User: Let's work through a nanobody against RraB, the bacterial protein that inhibits ribonuclease E. Residues are numbered sequentially along each chain, not by an antibody scheme.

Target, RraB: MQSSLERVLALFVRMTADGWDTAAPLTWAFYFVNSRKAPLLKIGAVLKDHRYTAGSLYQSEDGAWVLQVTKTEALTAENLHRRNQAFNDLAEHCGCELYDGWDVGKAKE
Starting nanobody: EVQLVESGGGLVQPGGSLRLSCAASGFTISNSAMAWFRQAPGKEREFVAESARPGQTLYGASVVGRFTMSRDDSKNTVYLQMNSLRAEDTAVYYCAAGRGYNPGAEFRYWGQGTLVTVSS

Modelled complex:
């Protein structure tokens, strides 16, 4: 996934305009996609050791496997951009075809 | 087969307006993040706008307040309304689609682009 700091900054501006507290912990989701399950299991094992929660592992309609992992934390736009770069490296290291980006939601209480 | 076809580019004077269209086929845009990018000669591709479900729209800092992105799901088409155009807006404009509809989705599909020239 090619991360763009400008795109990440635009998200933070929108969240602030919508009344989110972007300095607080939010629940971040990250998506990895592969034709086979095994590389995703390796990613899941690595990220479990770094306090990520495995949100789901499922097969999409096009037959690809998708791993969602989540973590509740406070991130700046620069932190998220660096996380995206690190997850591209993790995907490559584990033989995963694609780190497919992120999503965000408010933290559950 | 997924295809994105941009249209509406052309020559326009500074201060003018253009509306770009991007017709999608081979998938339903309601399930995808859709975006506009642009590339001027000799420059890297620049983020312009993104619309992800549930309908929130993000804009690049250079275009916010002047450009508006919209969708028409019944026509499987996205639009970019460009107002108050400047010479710096001259570029090839590309439509892009993500695999999913999350705001951080990777853009897997790209159109061929439409040229916008802003000149006296």
């Amino acid at each position: 996934m090619q991360s763009s700091l400008e795109r990440v900054l635009a998200l933070f501006v929108r969240m602030t305009a919508d009344g989110w507290d972007t300095a607080a912990p939010l629940t971040w989701a990250f998506y990895f996609v592969n034709s086979r399950k095994a590389p995703l299991l390796k990613i899941g094992a690595v990220l479990k050791d770094h306090r990520y929660t495995a949100g789901s592992l499922y097969q999409s309609e096009d037959g690809a496997w998708v791993l969602q992992v989540t973590k509740t934390e406070a991130l700046t736009a620069e932190n998220l951009h660096r996380r995206n770069q690190a997850f591209n490296d993790l995907a490559e290291h584990c033989g995963c075809e694609l780190y497919d980006g992120w999503d965000v939601g408010k933290a559950k209480e | 087969e997924v295809q994105l076809v941009e249209s509406g580019g052309g020559l326009v004077q500074p201060g003018g307006s253009l509306r770009l269209s991007c017709a999608a086929s081979g998938f339903t845009i309601s399930n995808s993040a859709m975006a506009w990018f642009r590339q001027a000669p000799g420059k890297e591709r620049e983020f312009v706008a993104e619309s992800a479900r549930p309908g929130q729209t993000l804009y690049g800092a250079s275009v916010v307040g002047r450009f508006t992105m919209s969708r028409d799901d019944s026509k499987n088409t996205v639009y970019l309304q460009m107002n108050s155009l400047r010479a710096e807006d001259t570029a090839v404009y590309y439509c892009a689609a993500g695999r999913g509809y999350n705001p951080g989705a990777e853009f897997r599909y790209w159109g061929q682009g439409t040229l916008v020239t802003v000149s006296s």

How does the starting design sit?

Reply: It lies across a helix and a neighbouring strand region of the target. From CDR2, L58 rests on the target's A10, L11 and R14, while E50 forms a salt bridge with R7. Framework residue F47 covers E6 and R7. CDR3 does much of the rest: R99 lies against V33 and pairs with D62, the N102 side chain hydrogen-bonds to the backbone of W102, and G104 pairs backbone to backbone with W102. E106 sits by M1 and D100, and its side chain bonds to the backbone of Q2. Everything here, structures and binding effects alike, is computed; the effects are plausible, but they are predictions, not measurements.

User: Start near the end of CDR3, with E to G at position 106. Which way does affinity for the target move?

Reply: Upward, by prediction, so G106 joins the running best. E106 gives up its contacts with M1, D100 and the Q2 backbone, and G106 instead pairs backbone to backbone with D100. Nearby, W110 now reaches Q2. A likely reason is charge: the swap removes an acid that sat beside the acidic D100.

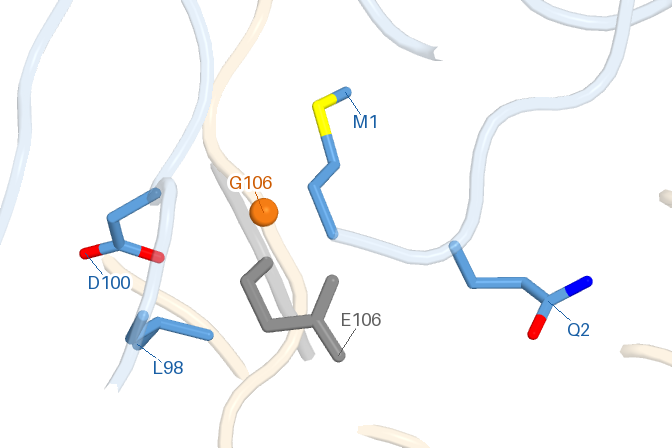
E to G at position 106, with the old side chain in gray, the new residue in orange and the target's M1, Q2, L98 and D100 in blue. The close-ups each come from a single predicted structure, whose polar contacts are dashed; the discussion ignores those that don't recur across predictions.

User: Next, a triple: L to Q at position 58 in CDR2, with N to K at 102 and G to L at 104 in CDR3. Does it sacrifice binding strength?

Reply: Yes, a great deal of it is predicted to go, and the running best stays as it was. Before the swaps, L58 covers A10, L11 and R14, N102 holds the W102 backbone and touches D103, and G104 pairs with W102's backbone. The candidate has no reliable modelled complex, so its new contacts can't be read. Polar Q58 may suit the greasy helix patch poorly, but the three swaps can't be told apart here.

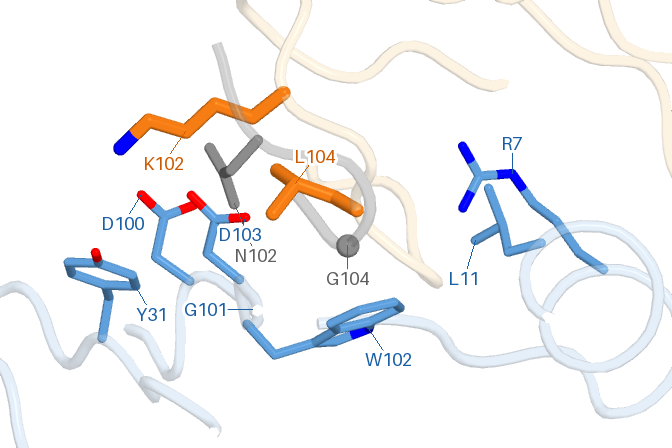
N to K at position 102 and G to L at position 104, with the target's R7, L11, Y31, D100, G101, W102 and D103.

User: Now Y to I at position 101, also in CDR3. How does this candidate compare with the running best?

Reply: It is predicted to bind comparably, so Y101 stays. Y101 only grazes the target's D103, and I101 makes no lasting contact at all. Elsewhere, Q56 comes to rest on R14 while S62 loses a backbone hydrogen bond to E6. With so little resting on the tyrosine, its loss probably costs little.

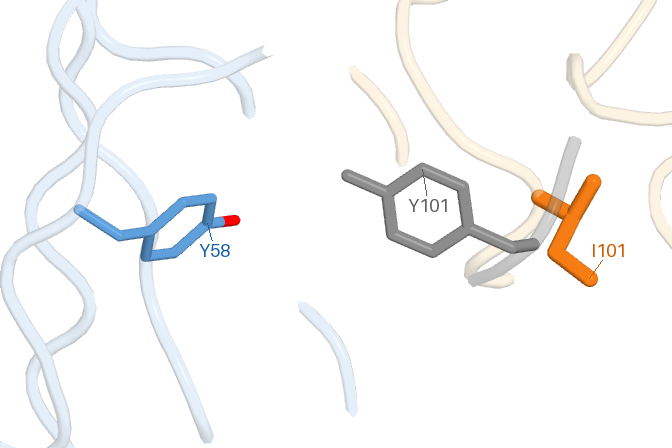
Y to I at position 101, with the target's Y58.

User: What about P to E at position 54, in CDR2: a tighter or a looser binder than the running best?

Reply: Neither; the predicted affinity matches, and P54 is kept. P54 has no steady contact with the target, and E54 makes only a slight one with R14. Opposite charges could attract there, but the touch is probably too light to matter.

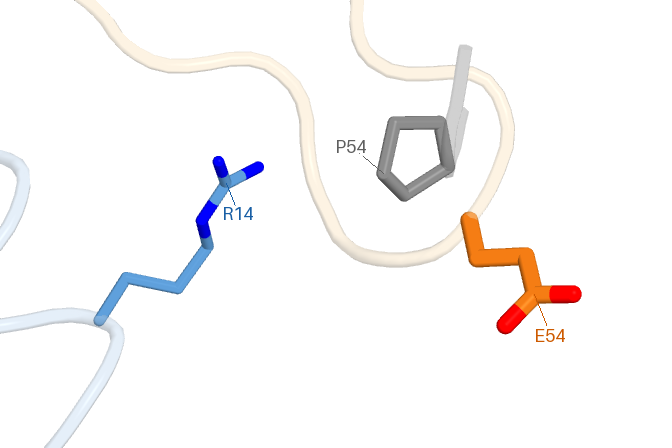
P to E at position 54, with the target's R14.

User: Evaluate another triple: P to V at position 54, P to S at 103 and F to L at 107. Better, worse or equivalent?

Reply: A much worse binder, by prediction, and none of the three is carried forward. P54 was idle, but P103 touches D103 and bonds through its backbone to R7, and F107 lies on R7. The candidate's pose is too uncertain to show what replaces those contacts. S103 offers less greasy surface than proline, which may hurt, though this candidate can't isolate it.

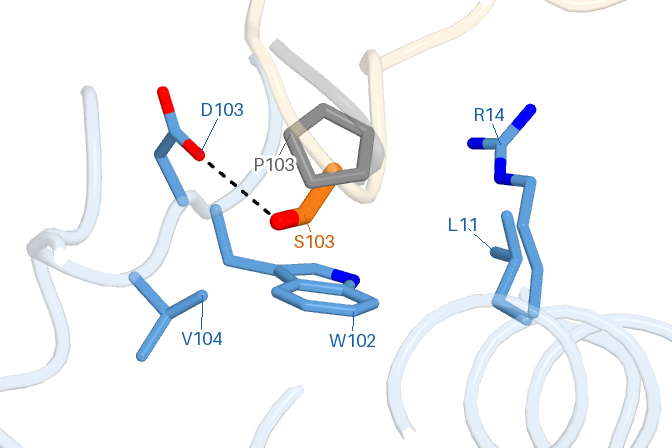
P to S at position 103, with the target's L11, R14, W102, D103 and V104.

User: Then Y to L at position 59 in CDR2, with Y to D at 101 and G to S at 104 in CDR3. Which way does affinity move?

Reply: Downward, and a long way, according to the prediction; the running best is unchanged. Y59 has only a light touch on A10, and Y101 a light one on D103, whereas G104 pairs with the W102 backbone. No dependable pose exists for the new version. D101 would bring a negative charge towards D103, and S104 adds bulk beside W102; either could contribute, and neither is singled out.

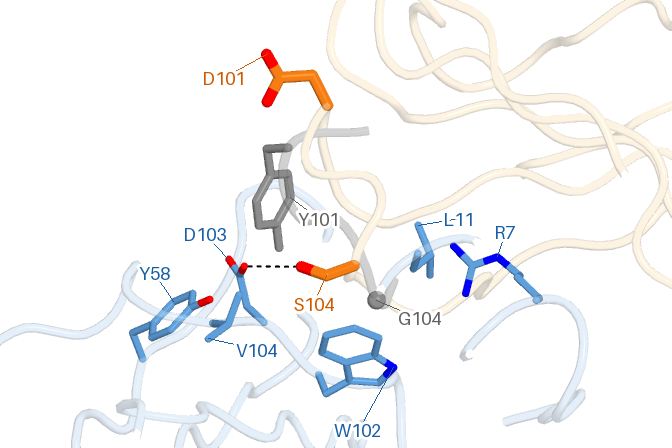
Y to D at position 101 and G to S at position 104, with the target's R7, L11, Y58, W102, D103 and V104.

User: Take N to D at position 102 by itself. Is binding strength sacrificed?

Reply: Yes, some strength is predicted to be lost, so N102 remains. Its side chain hydrogen-bonds to the backbone of W102 and lies against D103. The replacement's contacts can't be read with confidence. Since aspartate is about the same size as asparagine, the probable problem is its negative charge next to the target's D103.

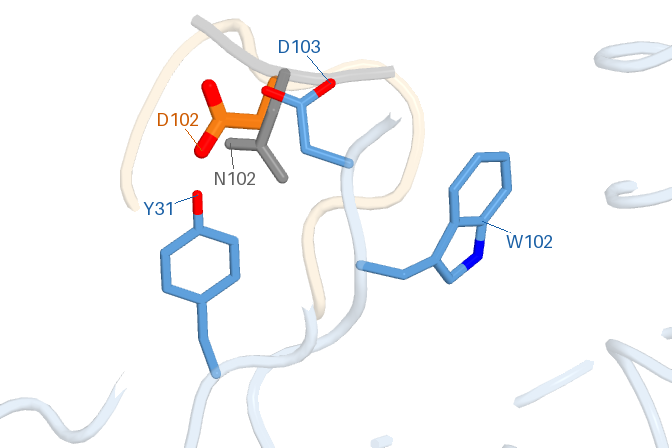
N to D at position 102, with the target's Y31, W102 and D103.

User: Now G to V at position 104, F to Y at 107 and R to S at 108, all in CDR3. How does that bind beside the running best?

Reply: Far worse, by prediction, and all three swaps are dropped. The running best has G104 paired with the W102 backbone, F107 on R7, and R108 in a salt bridge with D62 while lying along L98. The modelled pose of the candidate is unreliable. S108 can't supply arginine's positive charge, and V104 is bulkier than glycine, so both are suspects, but the blame can't be divided.

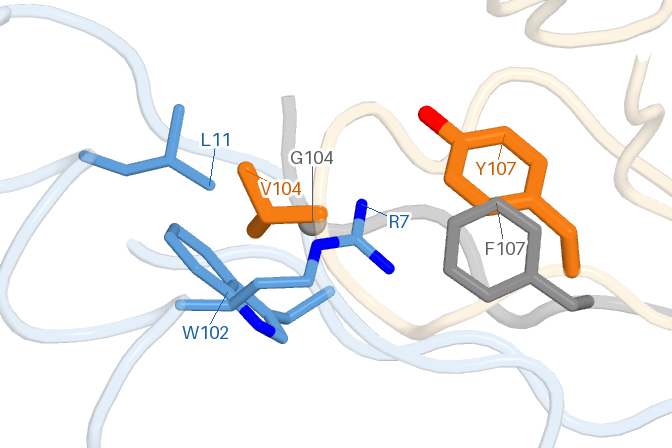
G to V at position 104 and F to Y at position 107, with the target's R7, L11 and W102.

User: Go back to position 103, this time P to I alone. Is it a tighter or a looser binder?

Reply: Tighter, by prediction, and I103 enters the running best. P103 touched D103 and bonded through its backbone to R7. I103 lies against M15 and W102 instead, with its backbone bonded to D103. Y109 also gains a hydrogen bond to D62, though N102 loses its bond to the W102 backbone. The larger greasy side chain probably suits M15 and W102.

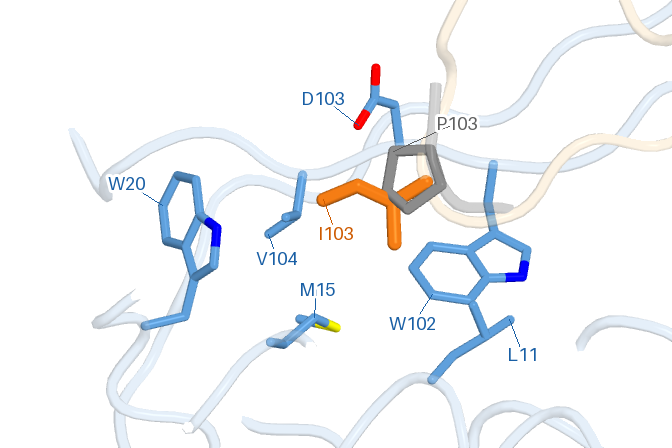
P to I at position 103, with the target's L11, M15, W20, W102, D103 and V104.

User: And I to S at that same position 103: better, worse or equivalent?

Reply: Much worse, the prediction says, so I103 stays. S103 still reaches W102 and D103, and even hydrogen-bonds to D103, but it loses M15. That polar bond apparently doesn't make up for the greasy contact isoleucine provides.

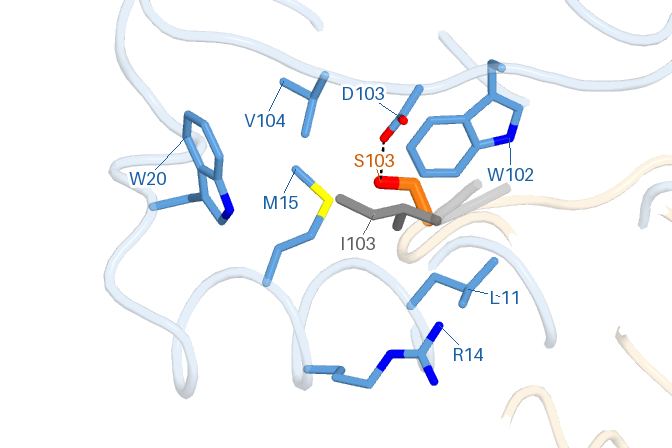
I to S at position 103, with the target's L11, R14, M15, W20, W102, D103 and V104.

User: R to L at position 108, near the end of CDR3. Where does affinity go?

Reply: Downward, by prediction, and R108 is retained. R108 forms a salt bridge with D62 and lies along L98. L108 keeps the L98 contact but has no charge to offer D62, and Y109's hydrogen bond to D62 goes too. The lost charge pairing is the likely cost.

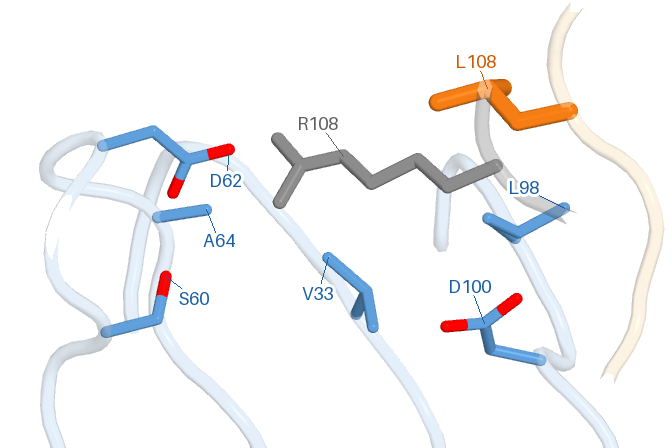
R to L at position 108, with the target's V33, S60, D62, A64, L98 and D100.

User: A mixed candidate next: A to Y at position 52 and R to N at 53 in CDR2, plus I to L at 103. Does it give up binding strength?

Reply: No, strength is predicted to hold, but it doesn't rise, so none of these is adopted. A52 only brushes R14, while Y52 lies on it and hydrogen-bonds to it. R53 and N53 both lack steady contacts. L103 keeps M15 and W102 and adds L11, but loses the backbone bond to D103. The contacts don't show why the additions bring no gain; effects may be cancelling.

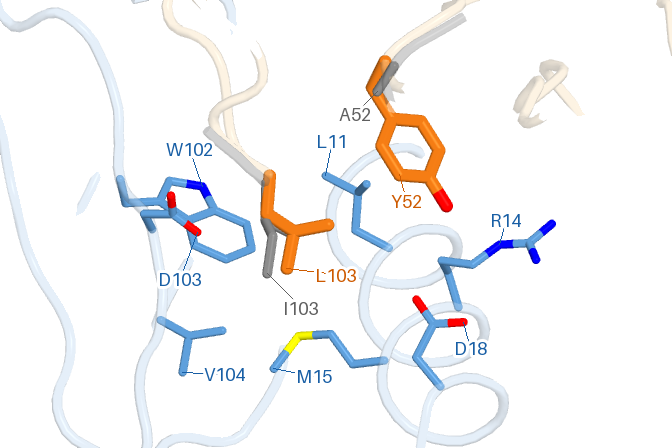
A to Y at position 52 and I to L at position 103, with the target's L11, R14, M15, D18, W102, D103 and V104.

User: Position 58 in CDR2 again, now L to A alone. How does it compare with the running best?

Reply: It is predicted to bind better, and A58 is carried forward. A58 still meets the same helix residues, A10, L11 and R14. Around it, F47 gains A10, R53 forms a salt bridge with D103, and N102 regains its bond to the W102 backbone. Some contacts go, including A61's backbone bond to E6. The smaller side chain may let the neighbours settle closer.

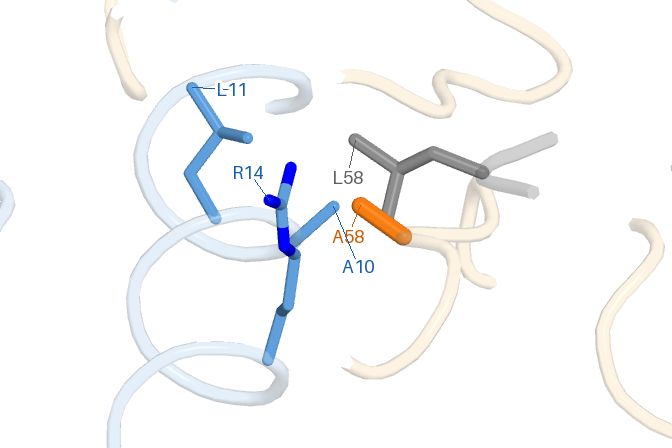
L to A at position 58, with the target's A10, L11 and R14.

User: G to F at position 104, with nothing else changed. Tighter or looser?

Reply: Looser by a wide margin, by prediction, so G104 stays. The glycine pairs backbone to backbone with W102. With phenylalanine there, no trustworthy pose emerges. The likely trouble is bulk where the chain runs close to the target.

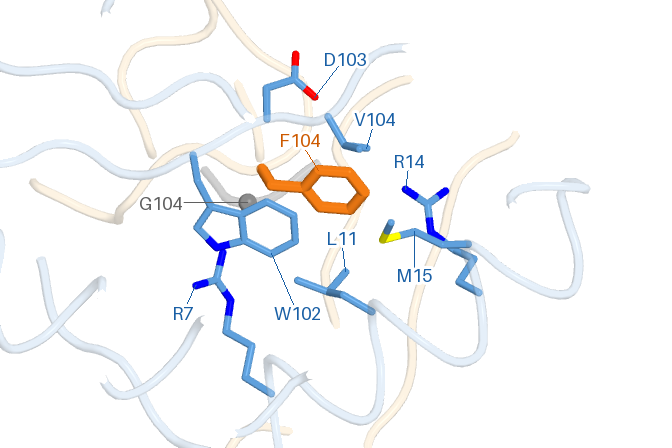
G to F at position 104, with the target's R7, L11, R14, M15, W102, D103 and V104.

User: R to N at position 99, at the start of CDR3. Better, worse or equivalent?

Reply: A far worse binder, by prediction, and R99 is kept. R99 forms salt bridges with D62 and D100. N99 hydrogen-bonds to the backbone of V104 instead, and the whole binder adopts a different pose. Losing the positive charge between those acids probably undermines the original arrangement.

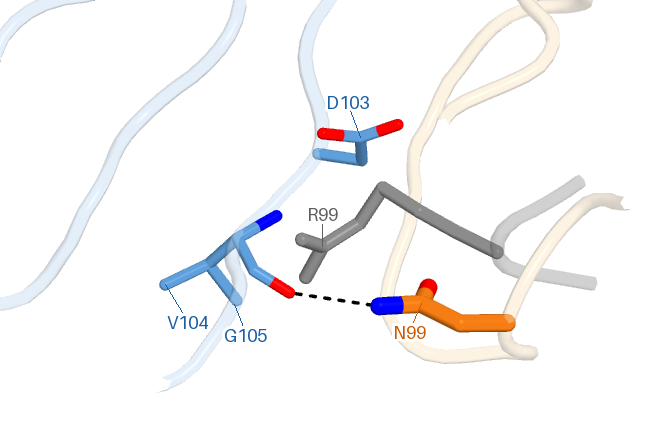
R to N at position 99, with the old binder laid onto the new pose and the target's D103, V104 and G105.

User: Y to T at position 59 in CDR2. Which way does affinity move?

Reply: Nowhere; it is predicted to stay put, and Y59 remains. Both residues make only marginal contact with A10. E50 gains a contact with L11 and R99 a hydrogen bond to S60, yet no benefit follows. The position is probably too far out to matter much.

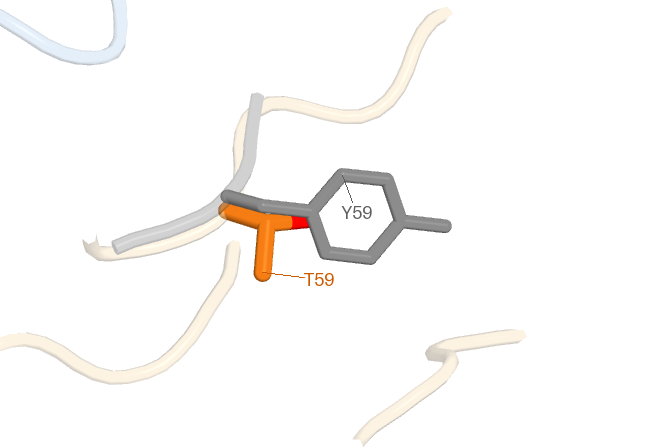
Y to T at position 59, with no target residue close enough to be drawn.

User: Now A to L at position 58, N to H at 102 and I to P at 103, together. Is strength sacrificed?

Reply: Yes, heavily, by prediction, and the running best stands. L58 meets the same helix residues as A58, but F47 loses A10. H102 touches Y31, W102 and D103 and bonds to the D100 backbone, so it isn't short of contacts. P103 returns to R7 and D103, abandoning M15 and W102. That lost greasy contact may matter, but the contacts don't fully explain so large a drop, or divide it among the swaps.

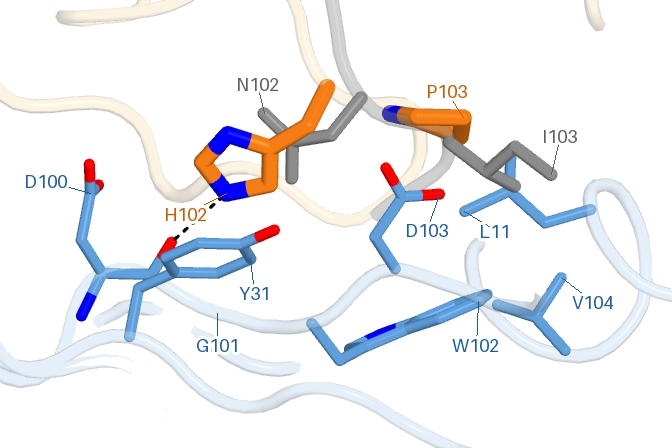
N to H at position 102 and I to P at position 103, with the target's L11, Y31, D100, G101, W102 and D103, and V104.

User: A to I at position 52 in CDR2, alone. How does it bind beside the running best?

Reply: Comparably, by prediction, so A52 stays for now. A52 barely meets R14, whereas I52 lies on both L11 and R14. Against that, R53 loses its salt bridge with D103 and N102 its bond to the W102 backbone. The new greasy contact may simply be offset by those losses.

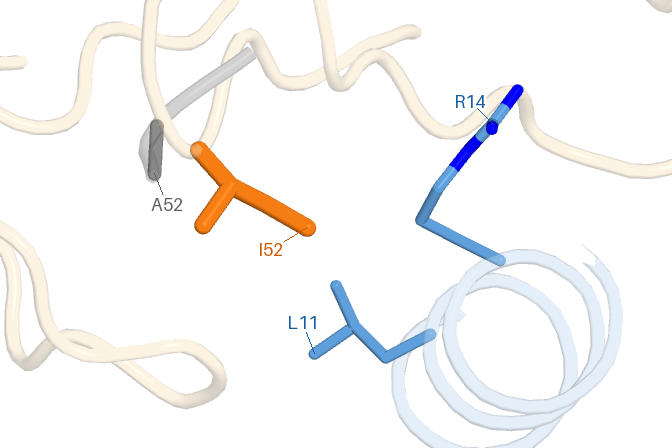
A to I at position 52, with the target's L11 and R14.

User: The same A to I at position 52, now joined by F to L at 107 and R to K at 108. Tighter or looser?

Reply: Tighter, by prediction, and all three are carried forward. I52 again covers L11 and R14, L107 stays on R7 as F107 did, and K108 rests along L98 where R108 had a slight touch on D62. R99 also gains a hydrogen bond to S60. Since I52 alone changed nothing, the gain probably needs one or both partners, but which one is unresolved.

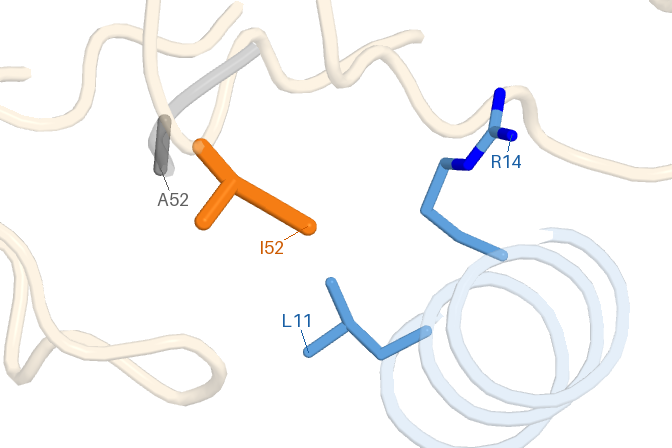
A to I at position 52 within the triple swap, with the target's L11 and R14.

User: So which design comes out on top, and how does it sit?

Reply: That last candidate is the overall best, predicted to bind far better than the starting design. It carries I52, A58, I103, G106, L107 and K108.

Best design: EVQLVESGGGLVQPGGSLRLSCAASGFTISNSAMAWFRQAPGKEREFVAESIRPGQTAYGASVVGRFTMSRDDSKNTVYLQMNSLRAEDTAVYYCAAGRGYNIGAGLKYWGQGTLVTVSS

In its model, I52 and A58 cover the helix around L11, E50 pairs with R7, and R99 pairs with D62 and D100. I103 lies on M15 and W102, while G104 and G106 pair through their backbones with W102 and D100.

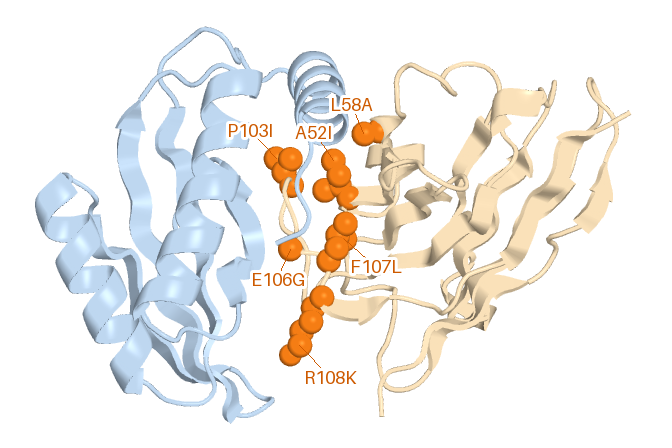
The whole final complex, with the target in pale blue, the binder in pale orange and the side chains that differ from the start as orange spheres.

User: What does this target want from a binder, then?

Reply: The predictions favor a small or greasy CDR2 face against the helix at A10, L11 and R14. Alanine beats leucine at position 58; isoleucine at 52 is tolerated alone and belongs to the best design. E50 faces R7 throughout and was never varied, so its value is untested.

In CDR3, they favor positive charge facing the target's acids. R99 looks essential among the choices tried, and position 108 favors arginine or lysine over leucine. At 103, a greasy side chain reaching M15 and W102 is favored: isoleucine beats proline, serine fails badly, and leucine holds level in a mixed candidate. Keep asparagine at 102, since aspartate weakens predicted binding; lysine and histidine appeared only in failing groups, so their own effects are unknown.

Keep glycine at 104. Phenylalanine alone is very costly there, and leucine, serine and valine all appeared in groups that fell far. Glycine is also favored over glutamate at 106, beside D100.

Positions 54, 59 and 101 look forgiving to the single swaps tried, so they offer little leverage. Above all, avoid adding acids near D100 and D103, bulk at 104, or a polar side chain at 103, even one that finds a new hydrogen bond.